# Fitting a minibinder to a mycobacterial anti-sigma factor antagonist

A serine at the start of a helix offers a binder hydrogen bonds from both its side chain and its backbone. It belongs to our target, an anti-sigma factor antagonist from Mycobacterium, and our 94-residue minibinder meets the surrounding surface with two helices.

Target sequence: MMADNHPAAGMPSQSGKNDFDVSEKRVDELVVLSVSGNVDMLSAPWLTEAIDAALAKRPAGLVVDLSRVDFLGSAGISVLMTTHGNMGDSGRFAVVADGPATHRPLTLLGLNEIMSLHRTLDDAVSELSDR

Starting binder: MLRRLIREFYRPLSEAIRYLLYAPRQDIERFIRRVREEEEEARREGGTEEARERAEEEERRYEKLIKTFFKNFPKLVLMVIKINIRRFIRKILA

Co-folded model of the target and the binder:
Amino acid sequence: MMADNHPAAGMPSQSGKNDFDVSEKRVDELVVLSVSGNVDMLSAPWLTEAIDAALAKRPAGLVVDLSRVDFLGSAGISVLMTTHGNMGDSGRFAVVADGPATHRPLTLLGLNEIMSLHRTLDDAVSELSDR
Amino acid sequence: MLRRLIREFYRPLSEAIRYLLYAPRQDIERFIRRVREEEEEARREGGTEEARERAEEEERRYEKLIKTFFKNFPKLVLMVIKINIRRFIRKILA
């Protein structure tokens, strides 16, 4: 068991219960948030804070990569929907989800029809960069 | 055929509704478990002013999380319903 309790960049410290991690990187003019662990009631505020911090940099687009997320609860889905609504037609927002914990619930709920949803980070970056 | 279209629409909607009923339960159960664990840690360390102050801060945090959840979950449900109604109407008109 190596290094299990590390805070991610842009995330406030939380004692003892942190299976959640988010890291930020830039790809050209896009900001990519790589999320791992569980996105639930306890961690959703940290995802919101990371998204707000990324958008404060005024990127050309935002990608939220859920490839390493093990659980995506309704609180996490609400954060994604709020982000989509806030960015609207004026922003570029994409979500990467490929696993059974993320892609399936997002497509079951029909969210793939209102937001840009991709199975790989490369596809999401290509989609947002081609504009 | 219309029967087949209804079945293909109702099946995805039925699965979405089932997910919406179970997902908040899992969120709430995880939340309760973690609150209970933190209360047990606080009792083992309790008695100092610093421990009391941290406990009060965590209680306010939990209250905010619960209020935020109950504020947002109905909005999620309504949006999912709206999306699926739009999908159904689009399939009928196409």

Every structure and binding outcome here is computed rather than measured in a laboratory.

That serine is target S74, and binder D27 hydrogen-bonds to it. Each round makes one or more swaps in the running best, initially the starting binder. Swapped residues always belong to the binder.

## Round 1: Y19→I + A23→L + R30→M

On helix 1, Y19 rests on target P105 and L109, A23 grazes S74, and R30 lies against N38 and F71 while salt-bridging D40. Do these swaps help or harm binding?

Prediction: Neither, really, so the starting binder stays.

I19 meets target L108 and L109, L23 settles against S74, and M30 keeps its packing but loses the salt bridge. Gains and losses may cancel.

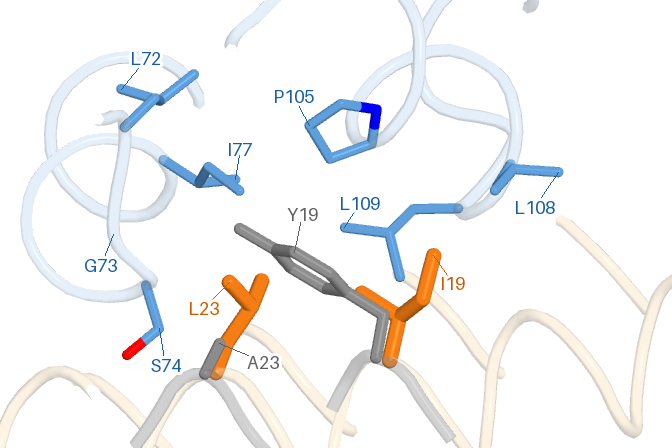
Y19→I and A23→L near target S74, L108 and L109, with old side chains gray, new ones orange and target residues blue. Each close-up shows one of several predicted models, with close polar atoms joined by dashes; some don't hold up in repeat predictions, and the text doesn't count them.

## Round 2: A23→M

Little A23 hardly reaches target S74. Where does a methionine variant land relative to the running best?

Prediction: Above it, and the swap is carried forward.

M23 touches target S74, I77 and L109. Its long, flexible side chain probably covers hydrophobic surface that alanine cannot reach.

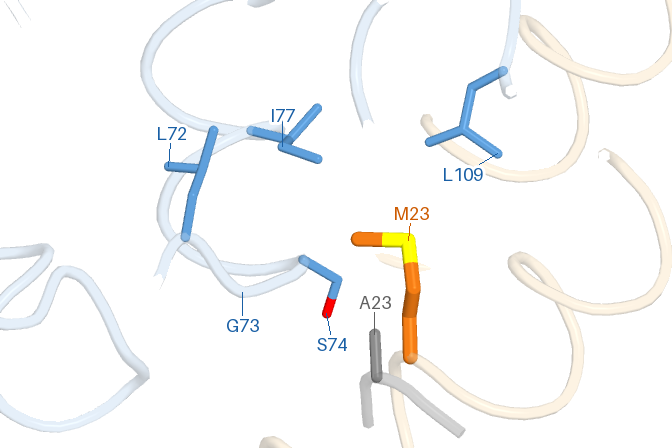
A23→M beside target S74, I77 and L109.

## Round 3: E58→Q

E58, on helix 2, has no lasting contact with the target. Is the glutamine variant a stronger binder?

Prediction: No, it binds about as well, and E58 stays.

Q58 finds no steady partner either, so this charge seems to matter little.

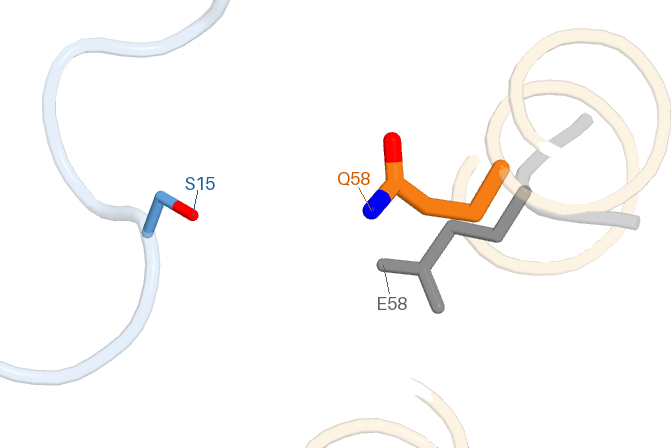
E58→Q with target S15.

## Round 4: Y19→V + F69→Y + R87→K

Y19 now touches target P105, L108 and L109. On helix 2, F69 leans on target M41, while R87 salt-bridges E113 and hydrogen-bonds to the T107 backbone. How does this variant compare in affinity?

Prediction: It outperforms the running best and replaces it.

V19 retains target L108 and L109, Y69 retains M41, and K87 rests against E113 without arginine's polar bonds. Binder M23 and D27 lose some packing. These contacts do not explain the gain, and no single swap can claim it.

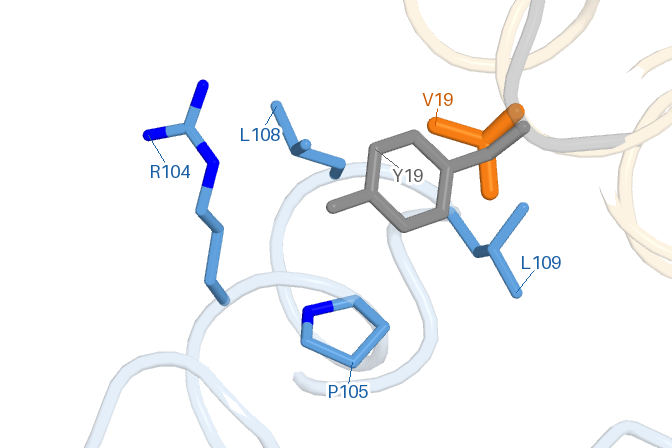
Y19→V beside target P105, L108 and L109.

## Round 5: D27→E + R90→K

D27 on helix 1 hydrogen-bonds to target S74, and R90 on helix 2 salt-bridges target E113. Both swaps preserve charge, but is binding impaired?

Prediction: Yes, impaired, and neither is kept.

E27 reaches further, adding hydrogen bonds to the backbone of target M41 and A75. However, K90 lets go of target E113, and binder R34 loses a salt bridge to target D40. The lost charge pairs may outweigh the added contacts.

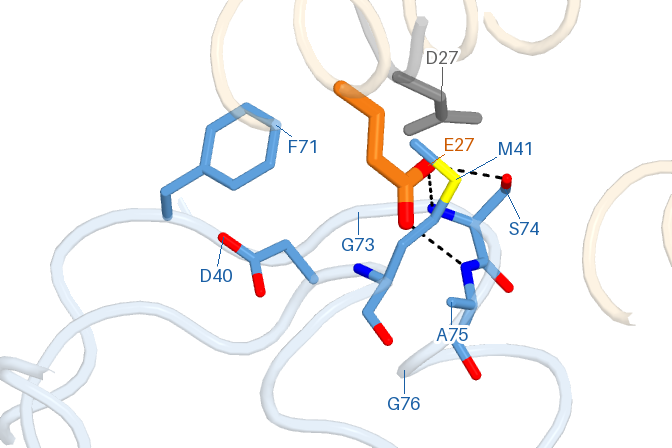
D27→E among target D40, M41, S74 and A75.

## Round 6: N72→L

N72, on helix 2, only brushes target S78. Does leucine help or harm binding?

Prediction: It harms it greatly, so N72 stays.

L72 makes similarly faint contact. Elsewhere, binder R34 loses its bridge to target D40, and binder N84 its hydrogen bond to the target L109 backbone. A greasy side chain may suit this polar spot poorly, though the local contacts hardly explain so large a drop.

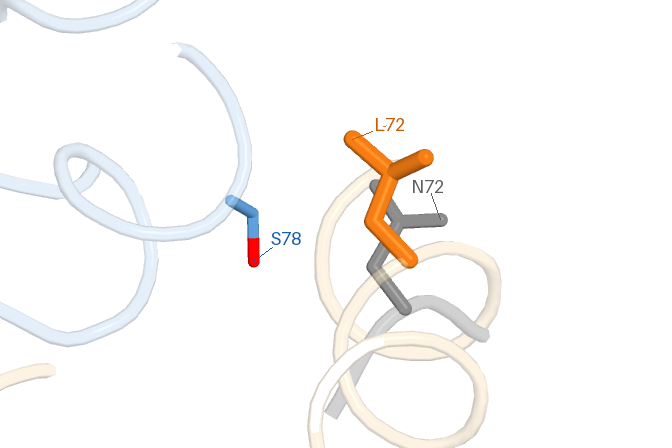
N72→L beside target S78.

## Round 7: D27→N + I28→R + I83→M

D27 hydrogen-bonds to target S74, neighbouring I28 skims target M41, and I83 on helix 2 sits against target I114. Where does this variant land?

Prediction: Far below the running best, and it is dropped.

No reliable bound arrangement emerges, so we have no new contacts to read. Neutralizing D27 could be costly, since the start of a helix welcomes negative charge, but either other swap could be responsible.

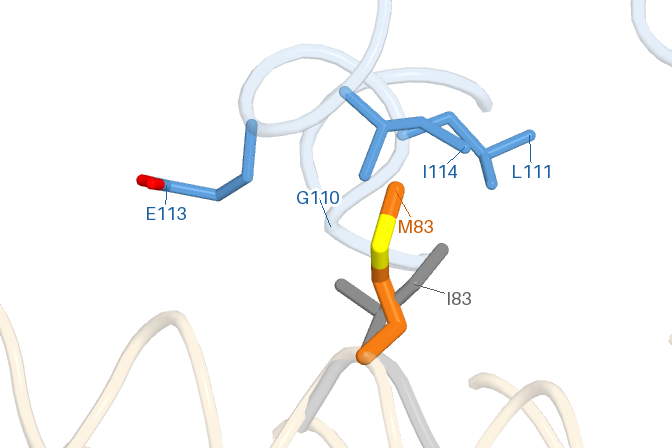
I83→M near target E113 and I114, with the variant laid onto the earlier design's pose.

## Round 8: Y69→F + R90→K

Y69 lies on target M41, and R90 pairs with target E113. Does restoring phenylalanine while introducing lysine make a stronger binder?

Prediction: No, a weaker one, and the running best stands.

F69 still meets target M41, but K90 loses E113, and binder R34 again loses target D40. The echo of round 5 casts suspicion on R90→K, perhaps because lysine has less reach, although neither round isolates it.

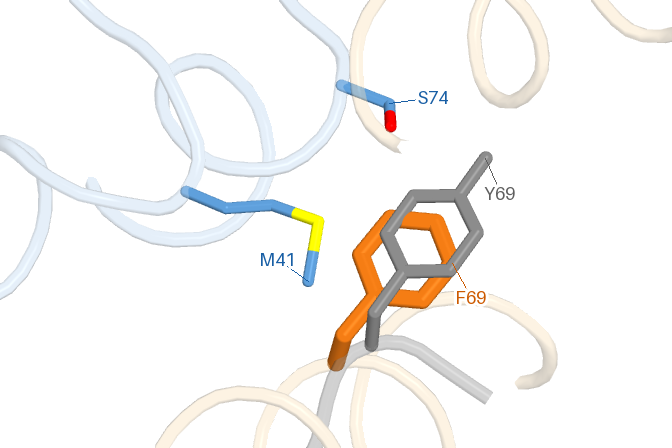
Y69→F beside target M41 and S74.

## Round 9: M79→N + N84→H

On helix 2, M79 touches target M81, and N84 hydrogen-bonds to the target L109 backbone. How does affinity compare after these swaps?

Prediction: The variant outperforms the running best, and both swaps carry forward.

N79 keeps target M81, while H84 merely grazes L109 and G110. Binder I83 gains target L111 and E113, and binder M23 regains target I77, so the benefit may come from neighbours seating better.

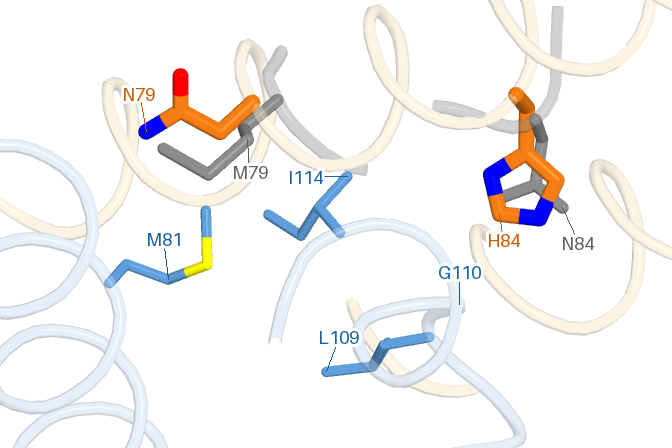
M79→N and N84→H near target M81, L109 and G110.

## Round 10: V80→I

V80, on helix 2, rests against target L109. Is binding impaired by the larger isoleucine?

Prediction: No, it is preserved, though without a gain V80 stays.

I80 adds target L111 just as binder I83 loses it, which looks like an even trade.

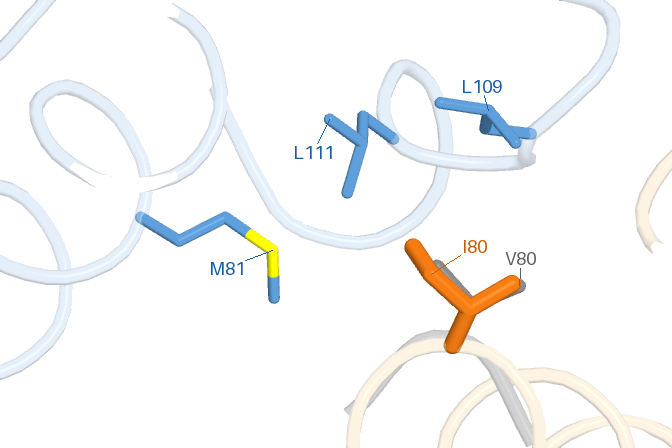
V80→I beside target M81, L109 and L111.

## Round 11: L76→H + K87→H

On helix 2, L76 nestles against target S74 and I77, and K87 now salt-bridges target E113. Do histidines here help or harm binding?

Prediction: They harm it severely, and both are discarded.

The complex cannot be placed with confidence. A polar ring may fit badly against target I77, and mostly neutral histidine is a poor partner for E113, but we cannot separate these effects.

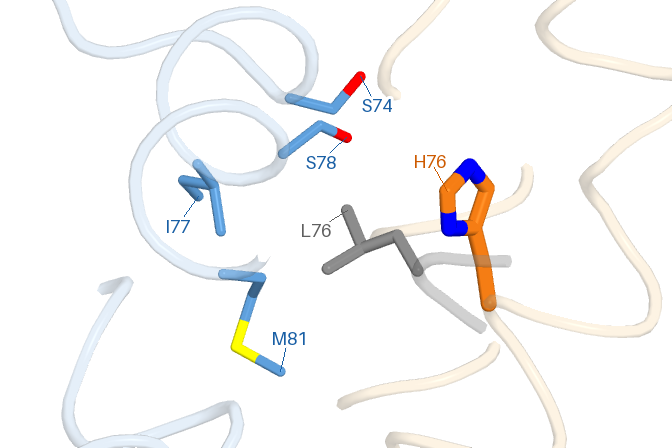
L76→H near target S74, I77 and M81, with the variant laid onto the earlier design's pose.

## Round 12: P24→A + A42→I

Neither P24 nor A42, both on helix 1, touches the target steadily. Where does this variant land?

Prediction: Above the running best, which it replaces.

A24 just reaches target S74, and I42 has no steady partner. Binder M23 gains target L72, G73 and P105, although binder D27, V80 and I83 give up some contacts. Removing proline, which distorts helices, may let this stretch settle, but the pair shares the credit.

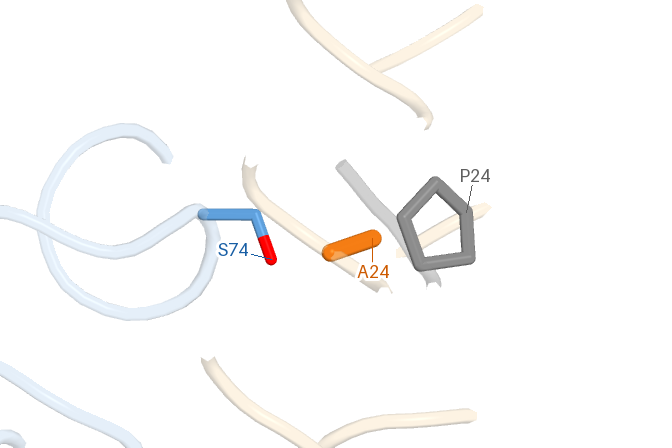
P24→A beside target S74.

## Round 13: R34→K + R61→Y

R34 on helix 1 lies against target L42 and hydrogen-bonds to the K17 backbone. R61 on helix 2 skims target L42 and W46. Is this variant a stronger binder?

Prediction: No, it binds about as well and is not adopted.

K34 keeps target L42 without the hydrogen bond, and Y61 only brushes L42, P45 and W46. Both positions appear peripheral.

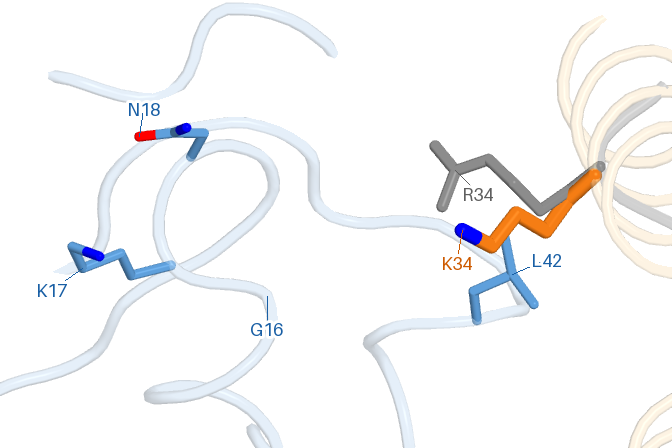
R34→K near target K17 and L42.

## Round 14: R34→K

Now take R34 alone, with its contacts to target K17 and L42. How does the lysine variant compare in affinity?

Prediction: It closely matches the running best, which stays.

K34 again holds target L42 and releases K17, suggesting that this backbone hydrogen bond contributes little.

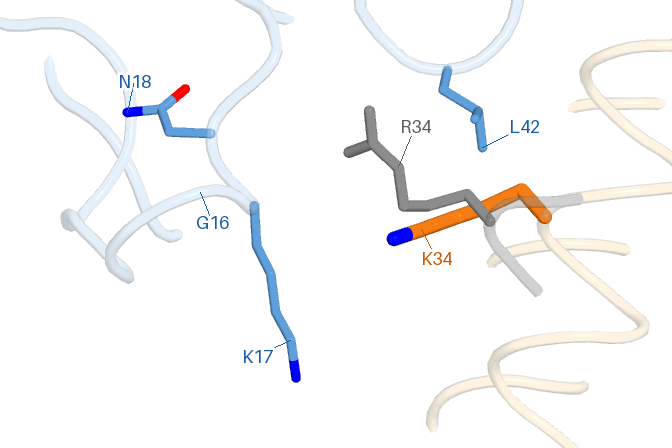
R34→K with target G16, K17, N18 and L42.

## Round 15: R34→K + R61→Y + Y69→H

R34 and R61 still sit by target L42, while Y69 now touches target M41, S74 and A75 and hydrogen-bonds to S74. Is binding impaired by swapping all three?

Prediction: No, it is preserved, and the running best is unchanged.

H69 keeps only target M41, but K34 salt-bridges D40 and Y61 meets M11 and P12. These gains may compensate, or tyrosine's hydrogen bond may be dispensable.

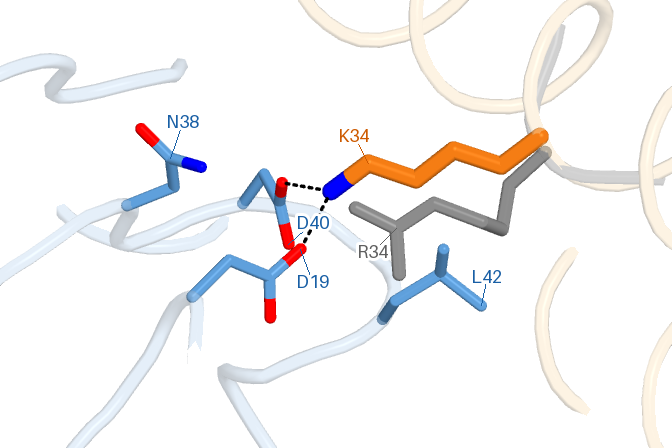
R34→K near target D40 and L42, with the old binder laid onto the new pose.

## Round 16: R61→Y + I66→L

R61 lightly touches target L42 and W46, and I66, further along helix 2, presses on target M41. Where does this variant land?

Prediction: On par, so neither swap is kept.

Y61 grazes target P45, and L66 maintains the M41 contact. Either hydrophobic isomer apparently serves.

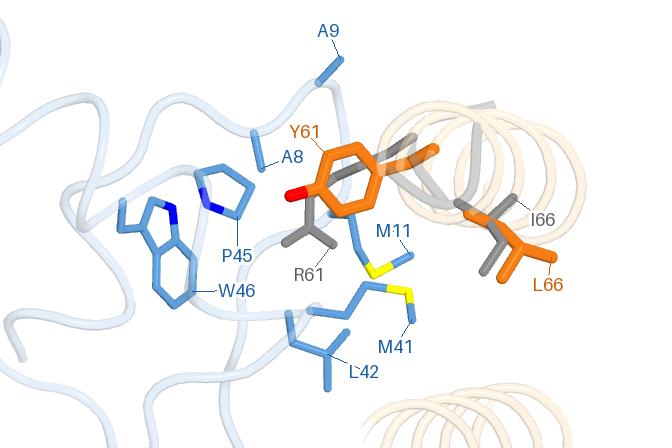
R61→Y and I66→L near target M41, L42, P45 and W46.

## Round 17: Q26→K + R61→Y

Q26 on helix 1 lies along target F71, and R61 sits loosely by target L42 and W46. Is this variant a stronger binder?

Prediction: No, it binds about as well, and the running best remains.

K26 still meets target F71, probably because either side chain can lay its carbon stem on the ring. Y61 scarcely reaches target M11 and P45.

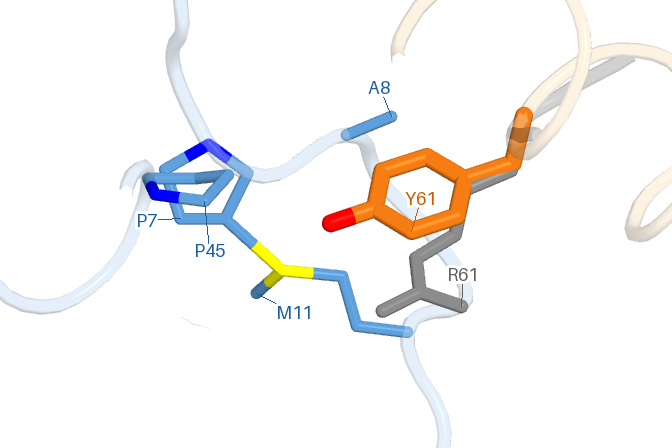
R61→Y near target M11 and P45, with the old binder laid onto the new pose.

## Round 18: R61→Y + L65→V

R61 brushes target L42 and W46, while L65, a helical turn away, covers target L42 and P45. How does this variant compare in affinity?

Prediction: It closely matches the running best and is not carried forward.

V65 shifts to target M41, while Y61 rests on L42 and hydrogen-bonds to its backbone. Tyrosine may cover what the smaller valine vacates.

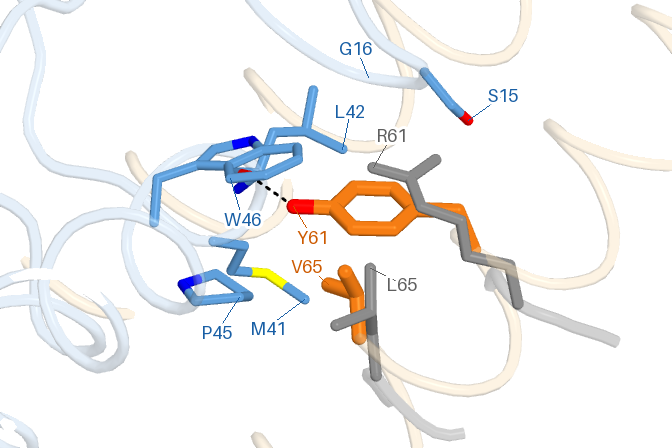
R61→Y and L65→V beside target M41, L42 and P45.

## Round 19: R61→Y + N72→D

R61 has only glancing contact with target L42 and W46, as N72 does with target S78. Is binding impaired by these swaps?

Prediction: No, it is preserved, and the running best holds.

Y61 lies against target M11 and P12, and D72 still just skims S78. Compare leucine in round 6: position 72 seems to prefer a small polar side chain, charged or not.

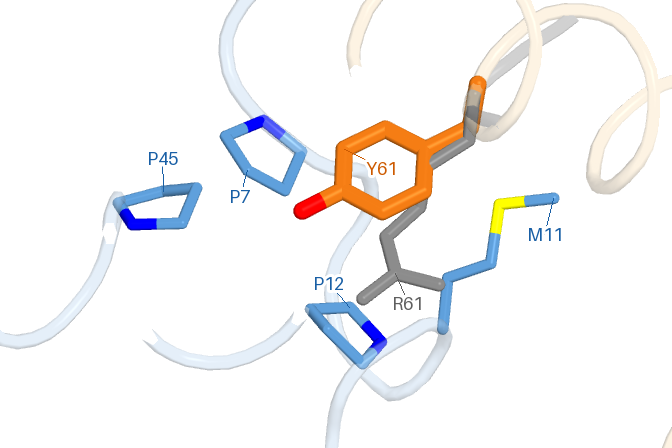
R61→Y near target M11 and P12, with the old binder laid onto the new pose.

## What does this target want?

The overall best is the round 12 design, predicted to bind far better than the start. It carries Y19→V + A23→M + P24→A + A42→I + F69→Y + M79→N + N84→H + R87→K.

Final binder: MLRRLIREFYRPLSEAIRVLLYMARQDIERFIRRVREEEEEIRREGGTEEARERAEEEERRYEKLIKTYFKNFPKLVLNVIKIHIRKFIRKILA

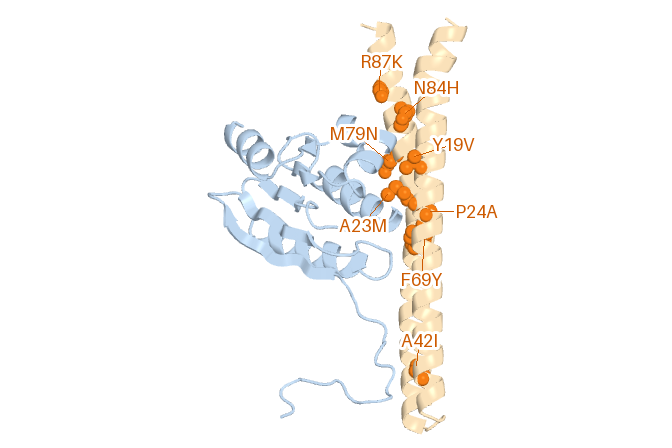
The final complex, with the target pale blue, the binder pale orange and side chains that differ from the start as orange spheres.

At the centre, the predictions favor aspartate at binder position 27, hydrogen-bonding to the backbone of target M41, S74 and A75. Beside it they favor hydrophobic side chains against target I77: leucine at 76 and methionine at 23, the only gain traced to a single swap.

On one flank, the favored design covers target M41 and L42 with aromatic or aliphatic residues at binder positions 31, 62, 65, 66 and 69. On the other, nonpolar residues at 16, 19, 20 and 83 meet target L108, L109 and I114, while binder K87 and R90 pair with target E113. Binder positions 26, 34, 58 and 61 tolerate the swaps tried, without predicted gain.

The predictions disfavor leucine at binder position 72. Less certainly, because these swaps come in groups, they also disfavor replacing D27, lysine at 90, arginine at 28, methionine at 83, and histidine at 76 or 87.